The target is a bacterial carboxymuconolactone decarboxylase-like domain-containing protein.

Target sequence: MARVSDVDISKVPDDVRPIYERYARDYGPFLNQVKVFAHRPPALKHIMGLLLELYDEAILPKRYLEIALVTVSTINRCEYCIAHHAPRAVQHGLPEAAVLDILGKVPEGFDEVDLLVRDYAVQVTNDFNRMRDGVFVELKKHFTEEQIVELTLRIALCGFFNRFNDALQIETEDGVEQLLK

Starting minibinder sequence: SEFREKNGIKMMVDTFNVEGKEVKAFVFKRKNRFLVIPSYLTPDDGFVGLSFWLEEVSEEELRKLAEEVVEEN

Backbone model:
């Protein structure tokens, strides 16, 4: 049970309600997260609105995005975030065994670039104040500067959500009611 | 399948028979309950984030359910 109450969609201000709906339905669904986030309409509007806009622009391949997000969420021990990003990683080409072994030496099916992204996510999460020049030389062989900035941003934002979700004890959604229908 | 612990997360992948349909899923173990997250996509719409909490199932019972998978192609 979360540490704060859920904000029902009927209580969400009109100007941000479309963001709530889309984030709860299309983006995740991250329903339990958005119900808590909606206590602060400015944060809902600008942070979740940003994530929706980045999602629509799609400049970073989803495979690499999900490798990074599962990596960060596993390091930070965020079950909510792993529960949502694990199936997304499979959707974008990772075998389930690779998701289980995301912090392993060479997860199943990972090539050179997959490993580069995974290792980058580890370094940004754990050692962001000691990044080495050689890492960026390697990244620039495969990614544009815009992609590197967005990858780094998404890694940092993932850590933000990992901390937010776990600090407030946001639980994974329950689909049992949908199955009974 | 065996639960693997990675950085404090106890997780496995297994296959379940749900209403005659074979469903591959991630399973998280949390104290006295399990969280089951299907990993597959439907052909027409992406399926992400549907989750099921199992609170009155022992680990032995969970493994038995997974062992009853029906092979179909």

All structures here were modeled, so every effect on binding is a prediction rather than a measurement.

The first variant combined two binder substitutions, Arg30 to Gln in strand 3 and Leu35 to Met in strand 4. Arg30 had formed a salt bridge with the target's Glu79, and Leu35 had packed against Glu79 and Thr172. The variant was predicted to bind worse and was set aside. It gave no reliable bound structure. Glutamine lacks the charge needed for a salt bridge, which may have mattered, although the methionine could also have been responsible.

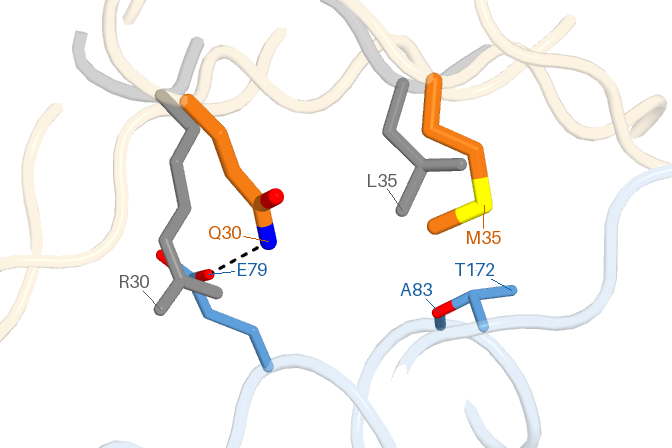
Arg30 to Gln and Leu35 to Met near Glu79, Ala83 and Thr172, with old side chains in gray, new ones in orange and target residues in blue. Here and below, any dashes link polar atoms that lie close in one sampled model; the text counts only contacts that most of the models share.

Next came Lys31 to Pro, at a binder loop position with no consistent target contact. This variant was predicted to bind better and became the working design. Proline made no consistent contact either, and the binder's Leu41 lost its packing on the target's Gln91, so the contacts did not explain the gain. Proline restricts the backbone and may have steadied the loop.

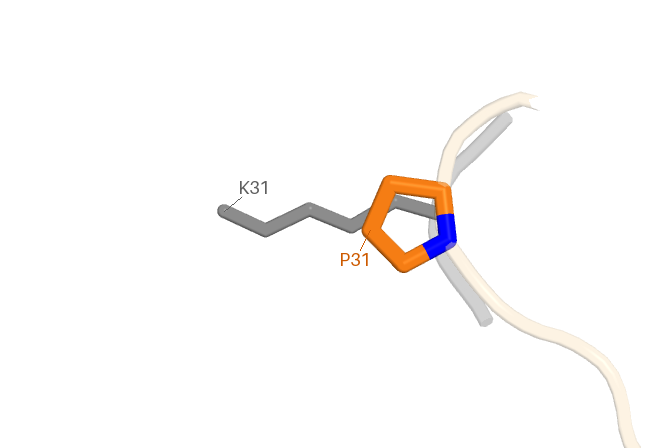
Lys31 to Pro, with no target residue near enough to be drawn.

In strand 2 of the binder, Val13 rested against the target's Glu96 and Leu100. Changing Val13 to Phe gave a variant that was predicted to bind far worse, and valine stayed. The model could not place this binder with confidence. The aromatic ring may have been too large for the space beside that target helix.

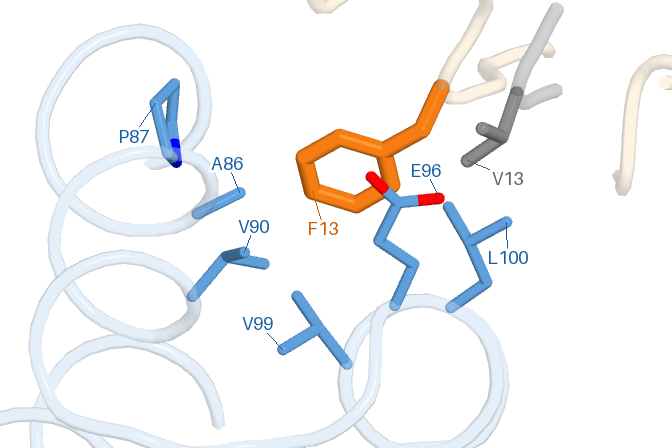
Val13 to Phe, with target residues including Val90, Glu96, Val99 and Leu100.

Val13 to Thr kept the shape of the side chain that touched Glu96 and Leu100 but exchanged a methyl group for a hydroxyl. The variant was predicted to bind worse and was not kept. Threonine still packed on Glu96 but no longer on Leu100, while the binder's Phe47 gained packing on the target's Pro29. Together with the phenylalanine result, this suggested that the position suited a side chain both compact and nonpolar.

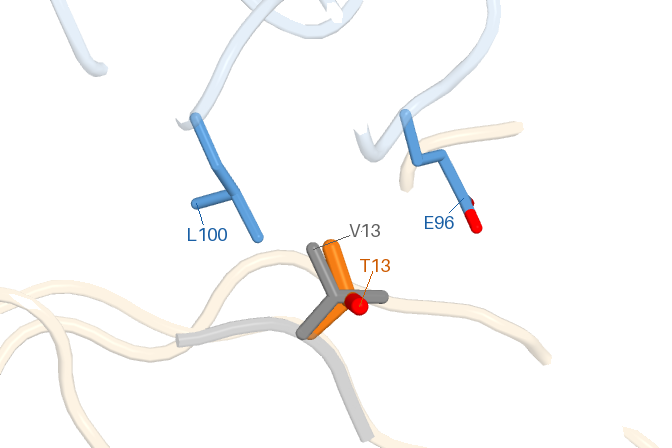
Val13 to Thr beside the target's Glu96 and Leu100.

The binder's Phe26, in strand 3, lay against a largely nonpolar patch formed by the target's Ala86, Val90, Glu96 and Val99. With Phe26 to Ala, the design was predicted to bind far worse, so the substitution was dropped. No dependable complex emerged. Removing the ring probably left much of the patch uncovered.

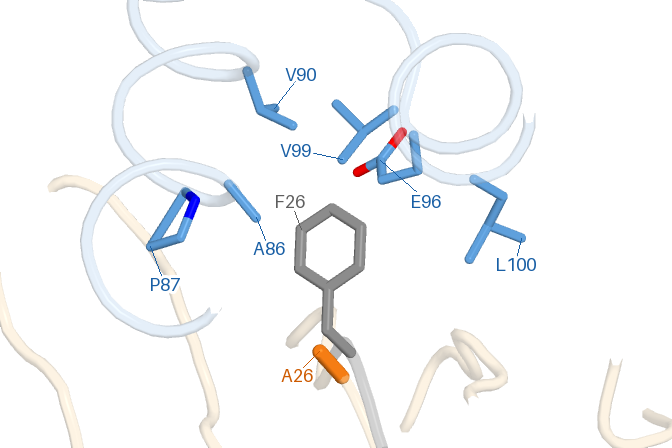
Phe26 to Ala, overlaid on the earlier pose, near the target's Ala86, Val90, Glu96 and Val99.

Another variant paired Phe26 to Leu with Phe28 to Val. Phe26 had covered the patch around the target's Val90, and its strand neighbor Phe28 had packed on Glu79, Ile82 and Ala83. The pair was predicted to bind far worse and was discarded. Its placement on the target was uncertain. Both replacements were hydrophobic but smaller, so lost packing was a plausible cause, though the two effects could not be separated.

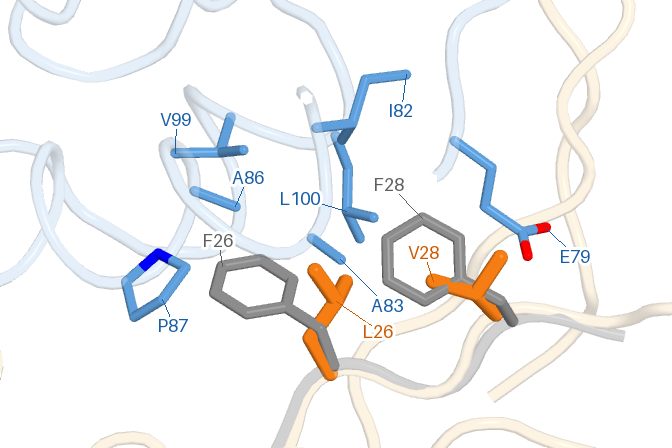
Phe26 to Leu and Phe28 to Val, overlaid on the earlier pose, near the target's Glu79, Ile82, Ala83 and Ala86.

Arg33 to Val in binder strand 4 was tried with Gly49 to Met in strand 5. Arg33 had made a salt bridge with the target's Glu171, whereas Gly49 had only grazed Gly28, Pro29 and Gln178. This combination was predicted to bind worse, leaving the working design unchanged. Val33 had no lasting target contact, Met49 packed on Pro29 and His84, and the binder's Arg30 took up a salt bridge with Glu171. The new contacts may not have made up for the lost arginine, or methionine may have crowded a spot better suited to glycine.

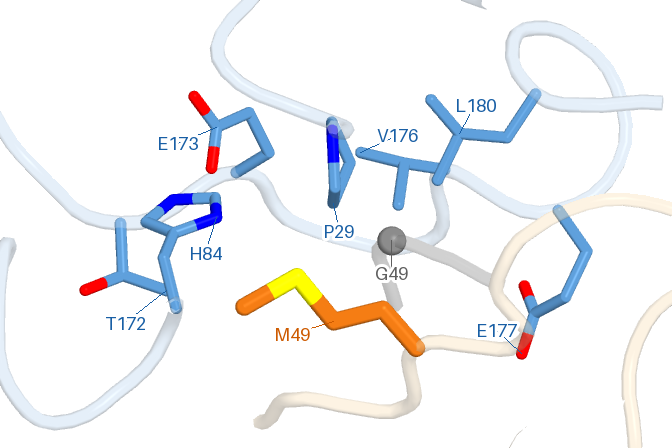
Gly49 to Met, with the old binder overlaid on the new pose, near the target's Pro29, His84 and Val176.

Phe28 to Tyr was combined with Phe52 to Leu. The binder's Phe28 had sat against the target's Glu79, Ile82 and Ala83, while Phe52, in strand 5, had brushed Asp174, Gly175 and Val176. The variant was predicted to bind far worse and was abandoned. It had no trustworthy bound arrangement. Burying a tyrosine hydroxyl against the helix could have been costly, but the loss of the ring at position 52 could also have contributed.

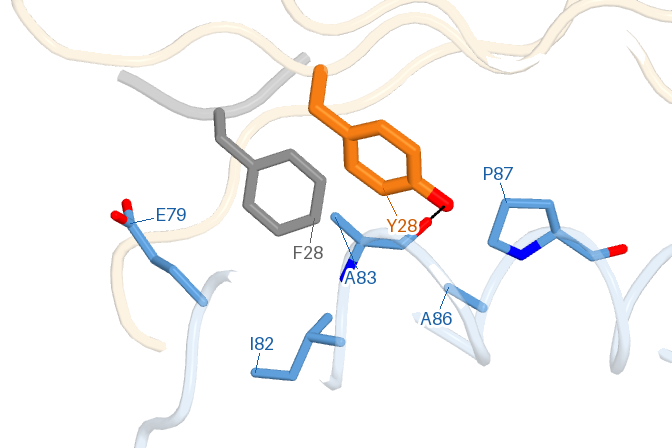
Phe28 to Tyr near the target's Glu79, Ile82, Ala83, Ala86 and Pro87.

The binder's loop residue Asn7 hydrogen-bonded to the backbone of the target's Thr74 and Ile75, and met Arg77 through packing and a backbone hydrogen bond. Asn7 to Val was tested alongside Val13 to Lys, at the position touching Glu96 and Leu100. The resulting design was predicted to bind far worse, and neither substitution was retained. The model found no convincing complex. Valine's side chain cannot form hydrogen bonds, and lysine is long and charged where a compact nonpolar residue seemed preferred, so either could have been the cause.

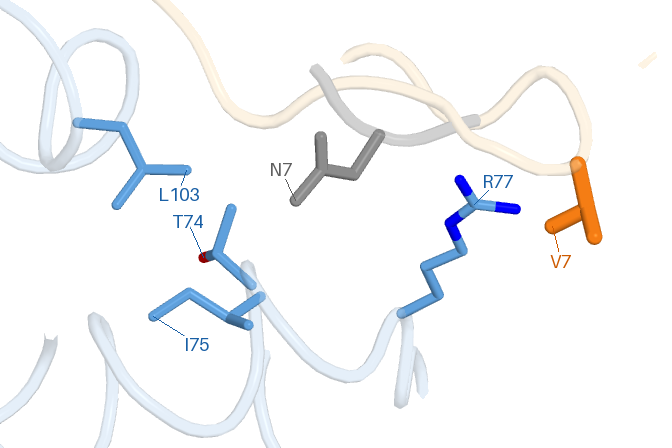
Asn7 to Val, overlaid on the earlier pose, near the target's Thr74, Ile75, Arg77 and Leu103.

Phe26 to Leu, on the patch around the target's Val90, was then paired with Tyr40 to Phe, at a strand 4 position that made no regular target contact. This variant was predicted to bind far worse and was left behind. Its binding mode was unresolved. Leu26 was the likelier cause, since it appeared in both this and the earlier pair, but it was never tested alone.

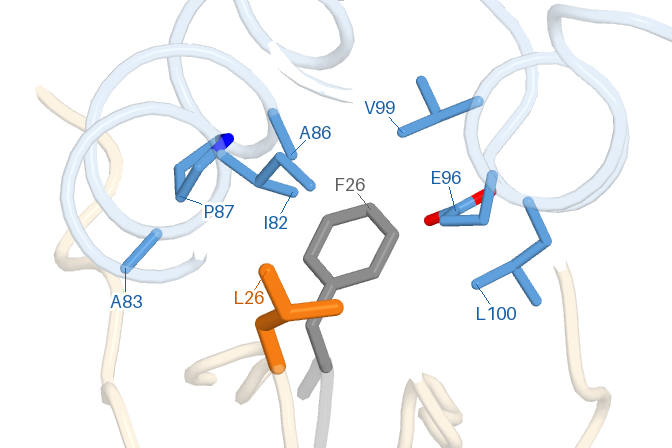
Phe26 to Leu near the target's Ile82, Ala86, Glu96, Val99 and Leu100.

Phe26 to His offered a different ring to the target's Ala86, Val90, Glu96 and Val99. The design was predicted to bind far worse, and phenylalanine remained. Again there was no reliable bound structure. Histidine is smaller and more polar, and alongside the alanine and leucine variants it suggested that the patch needed a large hydrophobic surface.

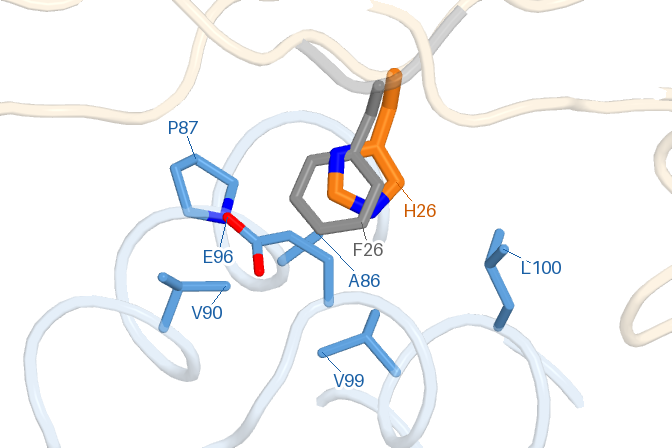
Phe26 to His, overlaid on the earlier pose, near the target's Ala86, Val90, Glu96 and Val99.

Pro38 to Ile in binder strand 4 came together with Ser51 to Met in strand 5. Pro38 had lightly touched the target's Pro87. Ser51 had hydrogen-bonded to the backbone of Glu173 and paired backbone to backbone with Gly175. The variant was predicted to bind better, and both substitutions entered the working design.

Ile38 had no persistent target contact, but Met51 packed on His84, Thr172 and Glu173 while keeping the Gly175 bond. The binder also shifted on the target. Its Lys6 gained packing on Leu100 and Asp101, and its Asn7 packed on Thr74 while losing the hydrogen bonds to Thr74 and Ile75 and the packing on Arg77. Methionine may have filled space that serine left empty, and isoleucine may have suited the strand better than proline, but neither could be credited alone.

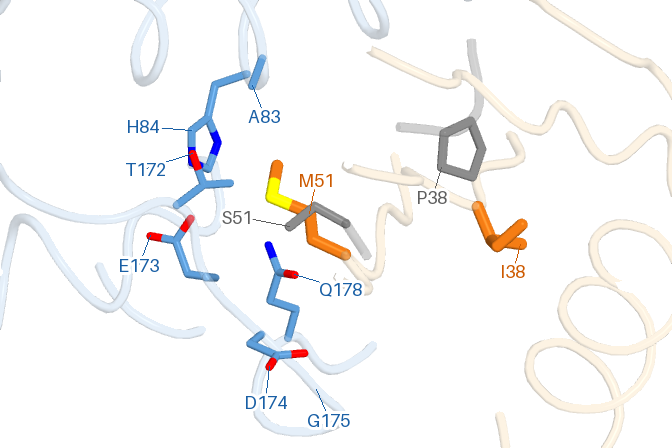
Ser51 to Met and Pro38 to Ile, with target residues including His84, Thr172, Glu173 and Gly175.

In this shifted arrangement, Phe47 in binder strand 5 packed on the target's Pro87, Arg88 and Gln91. Phe47 to Met was predicted to bind better and was carried forward. Methionine kept the packing on Arg88 and Gln91, and its backbone hydrogen-bonded to that of Leu180. The binder's Leu41 and Asp45 also reached His92, and Asp45 touched Lys62, although Phe28 lost contact with Ile82. The flexible side chain may have let strand 5 pair further along the target's C-terminal strand.

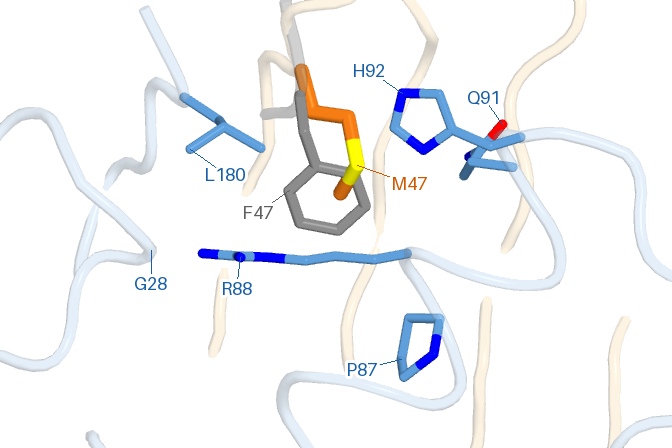
Phe47 to Met near the target's Pro87, Arg88, Gln91, His92 and Leu180.

Met11, in binder strand 2, packed against the target's Leu100. The variant carrying Met11 to Ser was predicted to bind worse, so methionine was kept. Serine hydrogen-bonded to Glu96 instead of covering Leu100. The binder's Phe28 and Phe52 gained packing on Ile82 and Gly175, respectively, but Phe26 lost Gln91, and Asp45 lost Lys62 and His92. A hydrogen bond that competes with water was probably a poor exchange for hydrophobic packing.

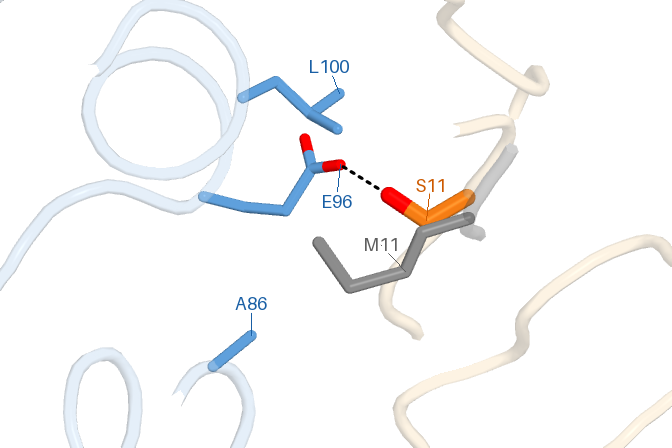
Met11 to Ser near the target's Ala86, Glu96 and Leu100.

Ile37 to Asn altered a binder strand 4 residue that leaned on the target's Pro87. It was predicted to bind better and joined the working design. Asparagine preserved the Pro87 packing and added a hydrogen bond to Gln178. The binder's Met47 gained packing on Leu180, while Asp45 and Leu50 lost contact with Lys62 and Glu177, respectively. A polar group probably helped here because it found a partner without giving up the existing packing.

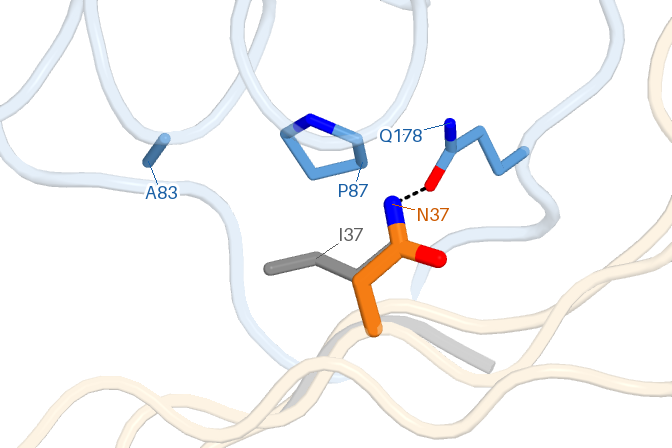
Ile37 to Asn near the target's Ala83, Pro87 and Gln178.

The best design overall carried Lys31 to Pro, Ile37 to Asn, Pro38 to Ile, Phe47 to Met and Ser51 to Met. It was predicted to bind far better than the starting design, with a confidently modeled interface.

Final sequence: SEFREKNGIKMMVDTFNVEGKEVKAFVFKRPNRFLVNISYLTPDDGMVGLMFWLEEVSEEELRKLAEEVVEEN

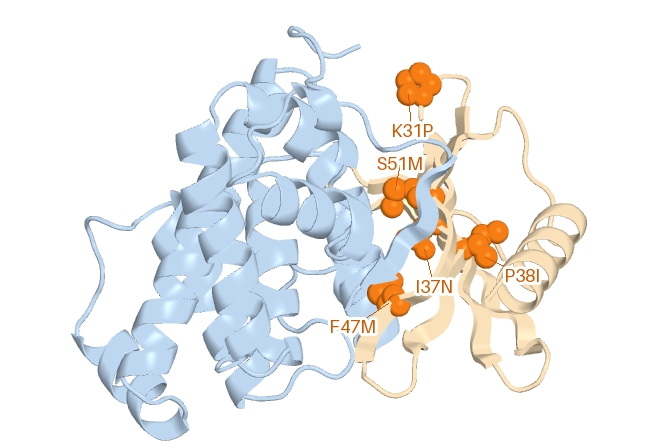
The final complex, with the target in pale blue, the binder in pale orange and side chains that differ from the start as orange spheres.

On this target, the predictions favor a binder sheet that covers the helical surface from Ile82 to Leu100 and pairs its edge with the strand from Gly175 to Leu180. Against the helices, they favor phenylalanine at binder position 26, which ended up on Pro87, Val90 and Gln91, along with a nonpolar methionine at 11 and a compact valine at 13. Phe28, and Arg30 with its salt bridge to the target's Glu79, also seem worth keeping, though both were changed only in pairs. Along the pairing edge, the predictions favor flexible methionine at 47, probably methionine at 51, and asparagine at nearby 37 to reach the target's Gln178. Proline is favored in the binder loop at 31, despite making no steady contact. The substitutions to avoid, by these predictions, are smaller or more polar residues at 26, bulky or polar ones at 13, and a small polar one at 11.